# Fitting an antibody to a basic helical surface on a LuxR-family regulator

A surface rich in arginine and lysine poses a double problem: the charged tips need water or polar partners, while the long hydrocarbon stems offer nonpolar surface to cover. An antibody Fv faced such a site, largely helical, on a LuxR-family transcriptional regulator from Bacillota. All structures and binding outcomes here were computed, and none was checked by experiment.

Target sequence: MPSGAAPVPFSLPPGVAEKLTPREREVLELMLEWLDDAEIAKRLYISIGTAKTHRWNIYRKLGVSNLRELLAKLGR

Starting design: VH: QVQLQQWGAGLLKPSETLSLTCAVYGVSISDTFWYWIRQPPGKGLEWIGEIYHDGTTNYNPSLKSRVTISVDTSKNQFSLKLSSVTAADTAVYYCARESADSSDSGFIFIDIWGQGTMVTVSS VL: DIQMTQSPSSLSASVGDRVTITCRASQSIDVELNWYQQKPGKAPKLLIYAASKLQSGVPSRFSGSGSGTDFTLTISSLQPEDFATYYCQQMLELPVTFGQGTKLEIK

In silico complex, binder last:
Amino acid sequence: MPSGAAPVPFSLPPGVAEKLTPREREVLELMLEWLDDAEIAKRLYISIGTAKTHRWNIYRKLGVSNLRELLAKLGR
Amino acid sequence: QVQLQQWGAGLLKPSETLSLTCAVYGVSISDTFWYWIRQPPGKGLEWIGEIYHDGTTNYNPSLKSRVTISVDTSKNQFSLKLSSVTAADTAVYYCARESADSSDSGFIFIDIWGQGTMVTVSS
Amino acid sequence: DIQMTQSPSSLSASVGDRVTITCRASQSIDVELNWYQQKPGKAPKLLIYAASKLQSGVPSRFSGSGSGTDFTLTISSLQPEDFATYYCQQMLELPVTFGQGTKLEIK
Repeated sequence: MPSGAAPVPFSLPPGVAEKLTPREREVLELMLEWLDDAEIAKRLYISIGTAKTHRWNIYRKLGVSNLRELLAKLGR
Repeated sequence: QVQLQQWGAGLLKPSETLSLTCAVYGVSISDTFWYWIRQPPGKGLEWIGEIYHDGTTNYNPSLKSRVTISVDTSKNQFSLKLSSVTAADTAVYYCARESADSSDSGFIFIDIWGQGTMVTVSS
Repeated sequence: DIQMTQSPSSLSASVGDRVTITCRASQSIDVELNWYQQKPGKAPKLLIYAASKLQSGVPSRFSGSGSGTDFTLTISSLQPEDFATYYCQQMLELPVTFGQGTKLEIK
């Protein structure tokens, strides 16, 4: 976070955070930064396949099919 | 010691609604997805849909207009309704549990299945 | 949808044979591929997940390999109890889909 500005807390709509595991929340934050599965895998020190699986679980838990629908559900 | 027990009517007439229930023993219905899968006699497996403990569902698009999956966490049960059945819906129906590798790998699979319920829709 | 195609549809083999069953995905699924065994009148049983990882309690004569679109299940020395139908299944996206099955008959 920039030192010269008040932190803008990342927040999720009610009920979203409690559906996700801690790792899935980390993956979600990176998806919202527009990282693809390979970039997420590198950032979290996991395989690309594992990153894809986390993305898939996030979609299923939130009832969406792709990133565009996910952003709409999160009001972004 | 996780066990799935399923029940429901096994003989239906066309246009009736198939209704099956799966009771879960040894673990709470939380933490993963729970499936309904069917297998027509002598044929392969077809995923019908899934439910999470909060009621979130995803359905096979091929069946979505006729399928309802529900959960009752107080009874540790989940259920399937399939409306407007025809002979093409004759199959063995399974409930099943999704599980994950114990590592942080995120790999998922189906590890526990119910005993199956043969449902026959008269022609 | 991701379509899974198994080959062969059926085969006969003798006890002690090496058996190979293949599965092809209609698009890359990386290693998100599971194998199940189903005996007559029974529910399927998980053998292998993530293309190559052996489930606990499954005999070591079963092995899996592959990534992307082409996958193989191998039984290194066939036993009488391996008479069954085998299914591959992708876990990358919904709907969850299975191969049409490979029936293994033991002579």

HC and LC mark the binder's heavy and light chains, and residues without either label belong to the target. Numbering is sequential along each chain.

In the starting model, HC E50 and HC E98 formed salt bridges with R60, while HC F33 lay against R60 and K61. HC D54 paired with K19, and the light chain met the stretch from G49 to R60. This design served as the best design so far until a variant outranked it.

## The basic patch and its margins

With HC D104E introduced, the predicted verdict for binding was little change. The aspartate had formed a salt bridge with R23, whereas the longer glutamate only grazed T50. The pose shifted and LC L92 left K52, suggesting that neither original contact was indispensable.

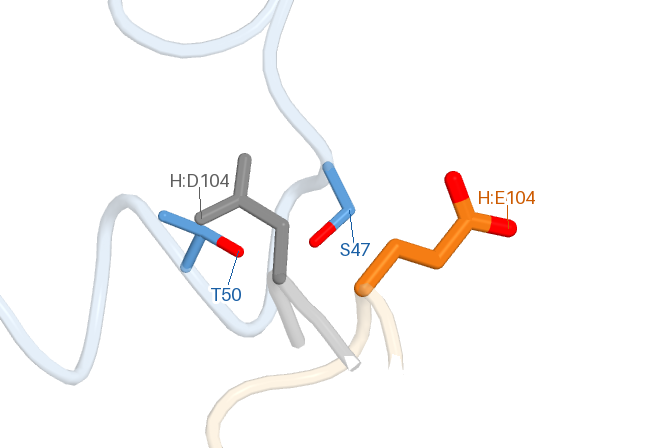
HC D104E is shown near target S47 and T50, with the old binder laid onto the new pose, the old side chain gray, the new one orange and target residues blue. These views use one predicted model apiece and draw its polar contacts as dashes; the text counts only contacts that most of the models share.

With HC F33Q/HC D104N, predicted affinity decreased. The replacements removed the ring against R60 and K61 and the charge facing R23. No reliable pose emerged, and this pair alone could not apportion the loss.

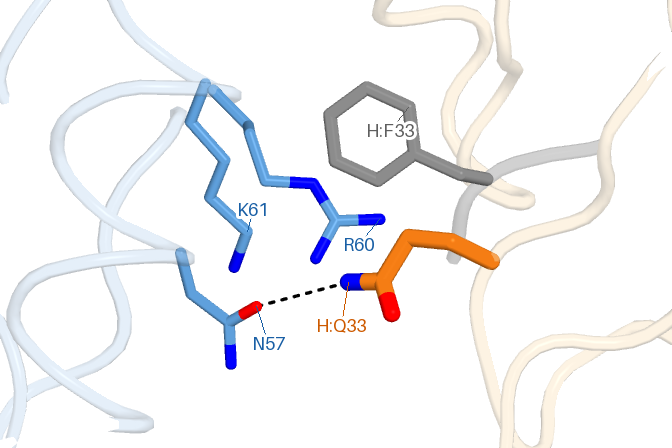
HC F33Q is shown with target N57, R60 and K61.

When HC T56D/LC L92I was made, the antibody was expected to bind worse. The threonine had hydrogen-bonded to K19, and the leucine had rested on K52. An aspartate near lysine might look attractive, but the variant could not be placed confidently, so there was no evidence of a new salt bridge.

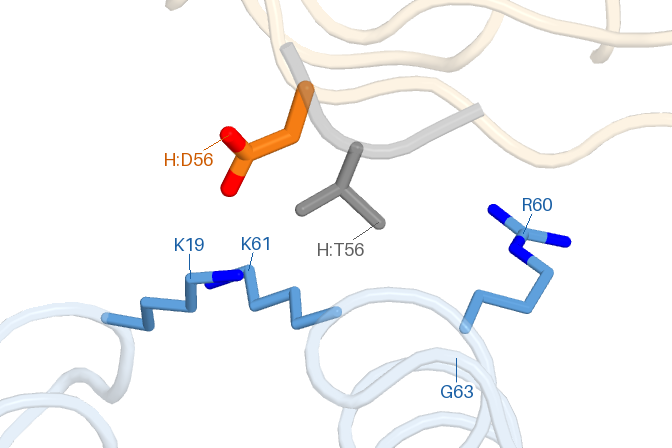
HC T56D is shown with target K19, R60, K61 and G63.

## Around target R60 and K61

Versus the best design so far, still the start, HC F33L was probably the weaker binder in the models. Leucine kept the hydrophobic character but gave up the flat face that had covered R60 and K61. Its pose was uncertain, though the result suggested that hydrophobicity alone was insufficient.

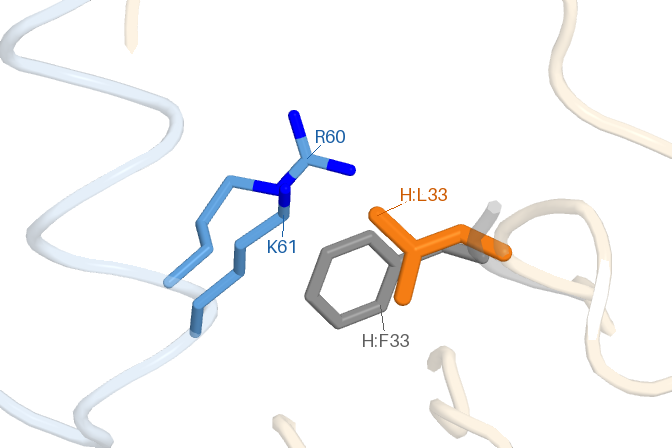
HC F33L is laid onto the earlier design's pose beside target R60 and K61.

The thing to know about HC F33Q/HC G106H was that it weakened the predicted interaction. Besides removing the phenyl ring, it put a bulky side chain where glycine had skimmed T53 and H54. Crowding was conceivable, but there was no dependable pose in which to check.

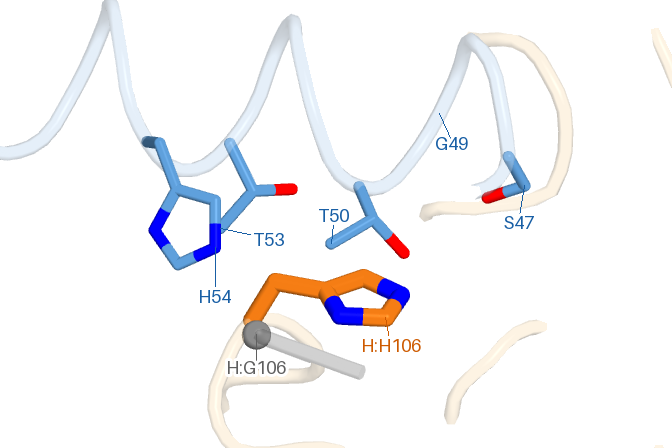
HC G106H is laid onto the earlier design's pose near target T50, T53 and H54.

Computed binding with HC F33Q alone worsened, again without a settled pose. Exchanging the ring on R60 and K61 for a flexible amide was thus harmful by itself. The earlier pairs containing it consequently said little about HC D104N or HC G106H.

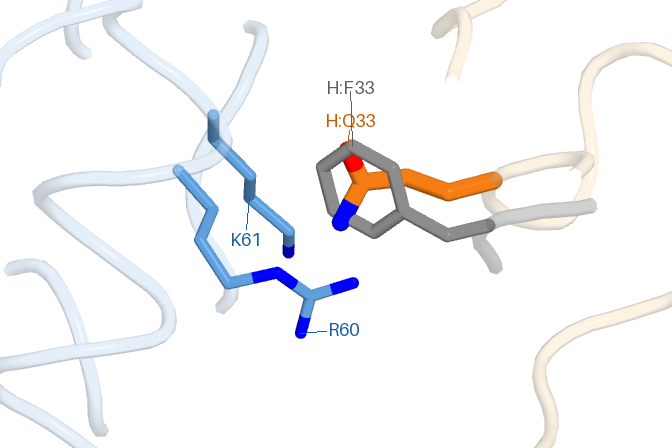
HC F33Q is shown beside target R60 and K61.

For HC E98Q, the predicted verdict was impairment. Glutamine has nearly the shape of glutamate but cannot reproduce its salt bridge with R60. Although the new contacts were unresolved, so conservative a replacement pointed to the charge as the useful feature.

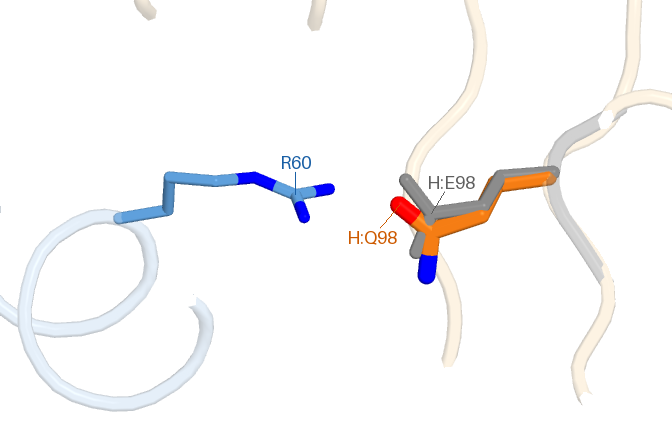
HC E98Q is laid onto the earlier design's pose beside target R60.

In the case of HC F33D/LC E93I, expected affinity fell. A short acid replaced the ring on R60 and K61, and isoleucine replaced a glutamate that had only brushed W56. The model gave no trustworthy arrangement, and the two effects could not be separated.

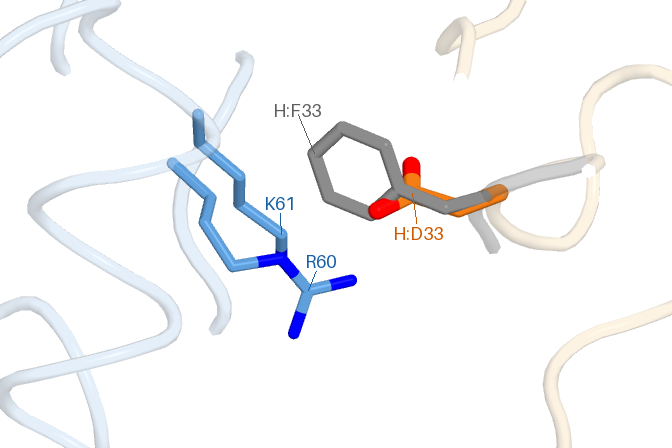
HC F33D is laid onto the earlier design's pose with target R60 and K61.

Once HC F33V was made, the antibody was predicted to bind less well. Its placement was uncertain, but short, branched valine plausibly could not span R60 and K61 as phenylalanine had. That reading also fitted leucine and glutamine, neither of which offered a ring.

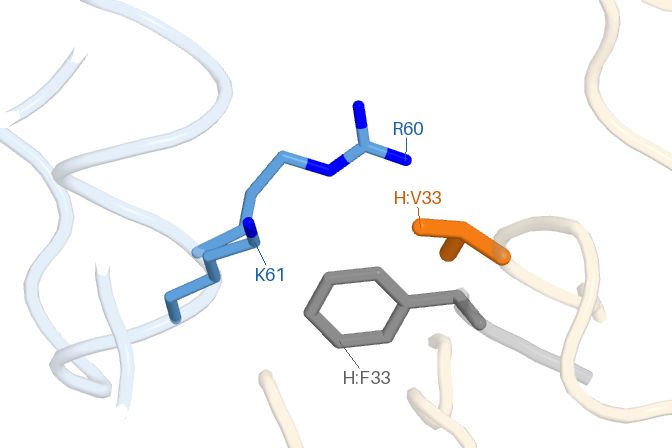
HC F33V is shown with target R60 and K61.

Against the best design so far, HC E50V was modelled as the weaker binder. It removed a salt bridge to R60 and yielded no convincing pose. Valine presumably offered neither the charge nor the reach to engage the arginine.

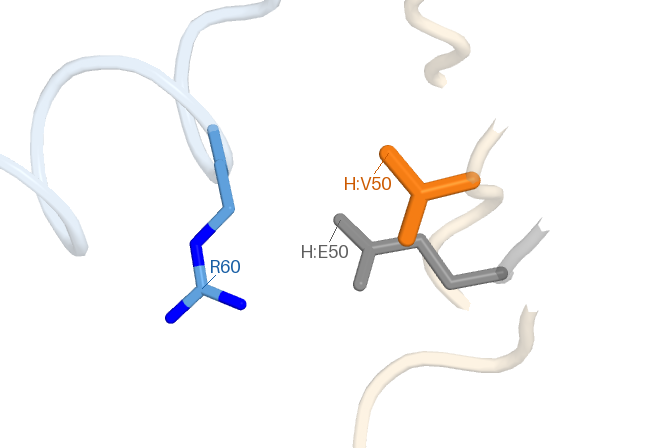
HC E50V is shown beside target R60.

## From target W56 to K61

HC Y35F/LC L92I left the predicted interaction much as it was. HC position 35 stayed in marginal contact with R60 with or without its hydroxyl. LC I92 grazed W56 where leucine had leaned on K52, and LC L94 lost its packing against R60. This tolerance cast suspicion on HC T56D in the earlier pair, although that replacement was never tested alone.

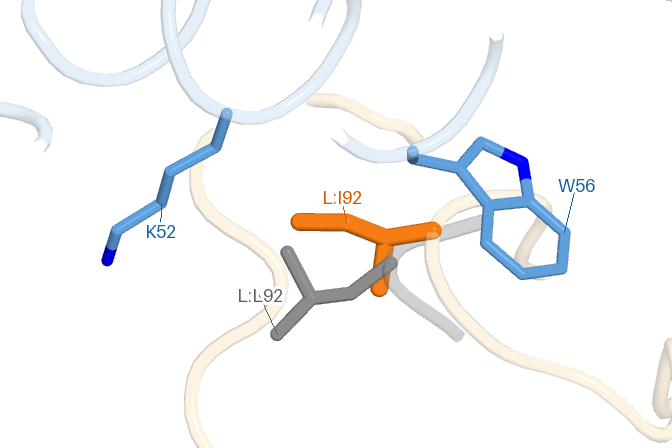
LC L92I is shown with target K52 and W56.

Modelled binding with HC E50Y/HC Y52Q held about level. HC Y50 lay against R60 in place of the salt bridge, while HC Q52 kept the packing on K61 and added a hydrogen bond to its backbone. The HC G106 backbone gained a hydrogen bond to N57, but LC L92 left K52 and LC L94 left R60. Gains and losses may have cancelled, and the start remained the best design so far.

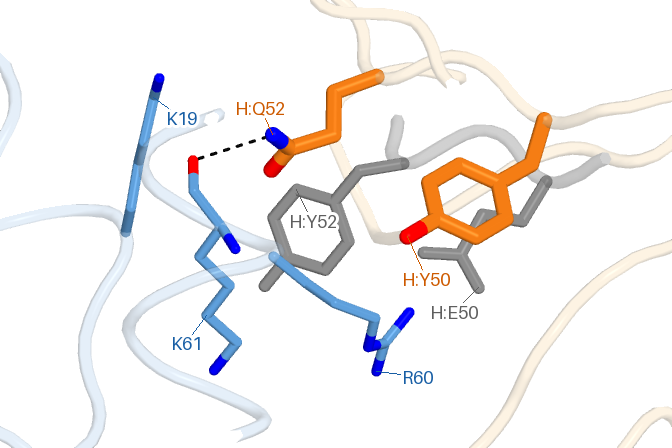
HC E50Y/HC Y52Q is shown with target K19, R60 and K61.

With HC E50K introduced, the computed verdict was poorer binding. A positive charge replaced the acid paired with R60, making repulsion a reasonable explanation, though no firm pose confirmed it.

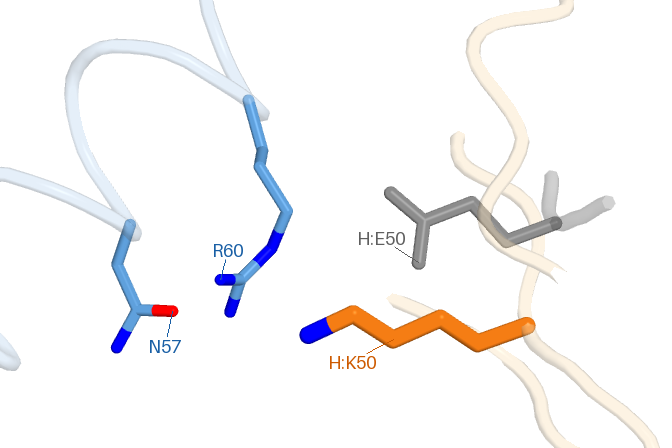
HC E50K is shown with target N57 and R60.

With HC I108V/LC M91N, predicted affinity increased greatly, and this variant became the best design so far. Valine only skimmed N57 and R60, as isoleucine had. Asparagine lightly touched W56, whereas methionine had made no steady target contact, and the HC G106 backbone gained a hydrogen bond to N57.

These modest changes did not explain so large a gain, especially since the same hydrogen bond had appeared earlier without a net benefit. Smaller side chains may have let the third CDR loops of both chains settle better. Both replacements were carried forward, and neither could be credited alone.

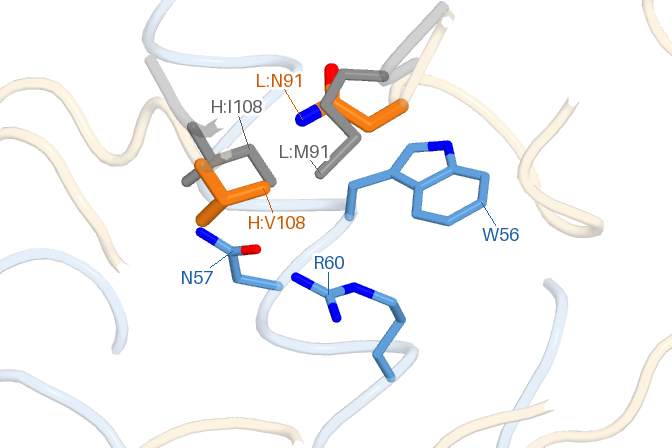
HC I108V/LC M91N is shown with target W56, N57 and R60.

When HC F33W was made on this new background, the antibody was expected to bind worse. Tryptophan still covered R60 and K61, but HC Y52 lost its packing against K61. The larger ring apparently kept its own contacts at a neighbour's expense.

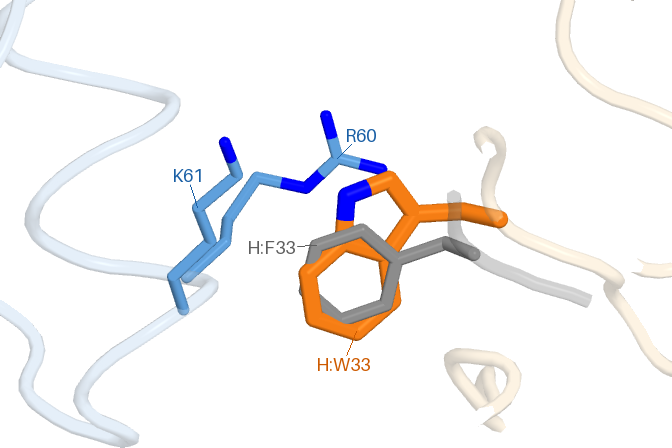
HC F33W is shown with target R60 and K61.

Compared with the best design so far, HC Y52D was predicted to be the weaker binder. Tyrosine had by then rested against both K19 and K61, whereas aspartate scarcely reached K19. A complementary charge seemed a poor exchange for a side chain long enough to lie along lysine, as glutamine had also done.

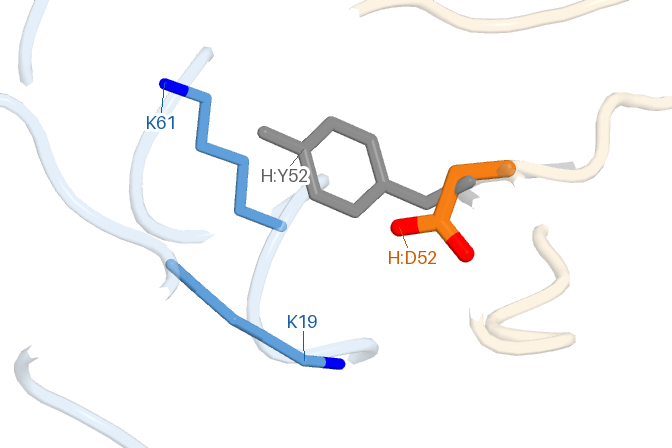
HC Y52D is shown with target K19 and K61.

## The light-chain side and the centre

The point about LC E32L was that it strengthened the predicted interaction, and it was kept in the best design so far. Glutamate had hydrogen-bonded to T53 and packed against it, while leucine only brushed G49, K52 and T53. LC D30 also lost a salt bridge it had been making with K52. However, HC F107 now settled onto G49, T50 and T53, so the benefit was probably indirect, arising from packing by the other chain.

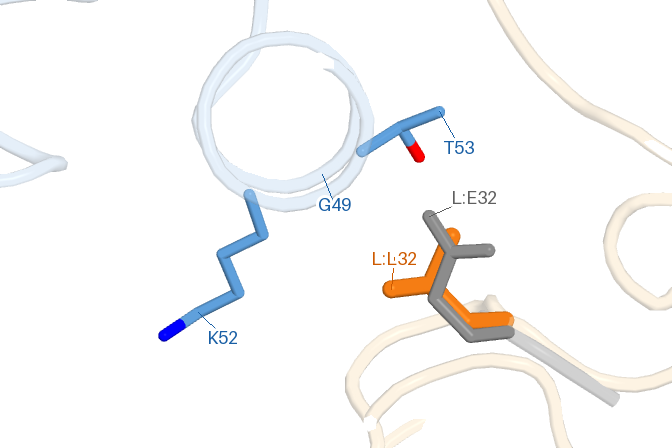
LC E32L is shown with target G49, K52 and T53.

Predicted binding with HC F33Y/LC N91M worsened sharply. The pair added a hydroxyl to the ring on R60 and K61 and restored methionine where asparagine had come to pack against W56. No credible pose remained, and either replacement, or both, could have been responsible.

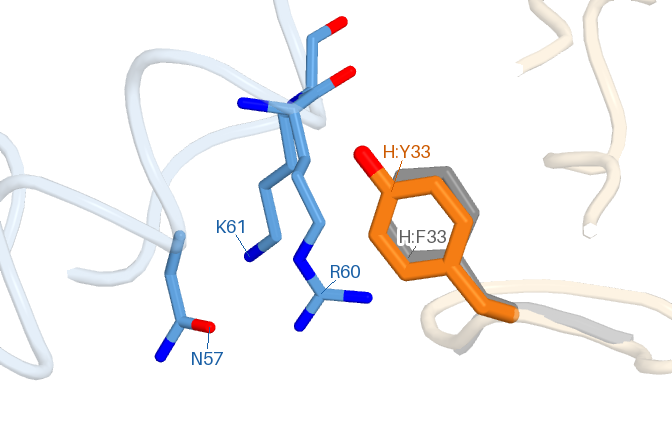
HC F33Y is shown with target N57, R60 and K61.

## The interface as a whole

The best design overall carried HC I108V/LC E32L/LC M91N. It ranked far above the start in predicted binding, and its interface was modelled with moderate confidence.

Final design: VH: QVQLQQWGAGLLKPSETLSLTCAVYGVSISDTFWYWIRQPPGKGLEWIGEIYHDGTTNYNPSLKSRVTISVDTSKNQFSLKLSSVTAADTAVYYCARESADSSDSGFVFIDIWGQGTMVTVSS VL: DIQMTQSPSSLSASVGDRVTITCRASQSIDVLLNWYQQKPGKAPKLLIYAASKLQSGVPSRFSGSGSGTDFTLTISSLQPEDFATYYCQQNLELPVTFGQGTKLEIK

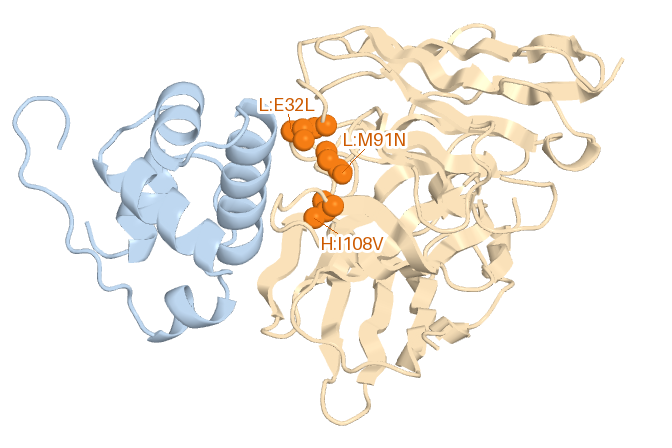
The whole final complex is shown with the target pale blue, the binder pale orange and the side chains that differ from the start as orange spheres.

The predictions favored surrounding R60 with both charge and packing: acids at HC 50 and HC 98, phenylalanine at HC 33, and leucine at LC 94, with HC N58 bonding to the arginine's backbone. Tyrosine at HC 50 was tolerated alongside glutamine at HC 52. At K19 and K61, the favored design used HC Y52 for packing, with HC D54 and HC T56 as polar partners for K19.

Along G49 to N57, the models preferred a close fit by mostly uncharged residues. The smaller pair HC V108 and LC N91 lay against W56, leucine at LC 32 accompanied the packing of HC F107, and the backbones of HC S105 and HC G106 hydrogen-bonded to H54 and N57, respectively. The predictions argued against a nonaromatic or larger side chain at HC 33, neutralizing HC E98, valine or lysine at HC 50, and trading a well-placed ring for a short acid simply because the target was basic.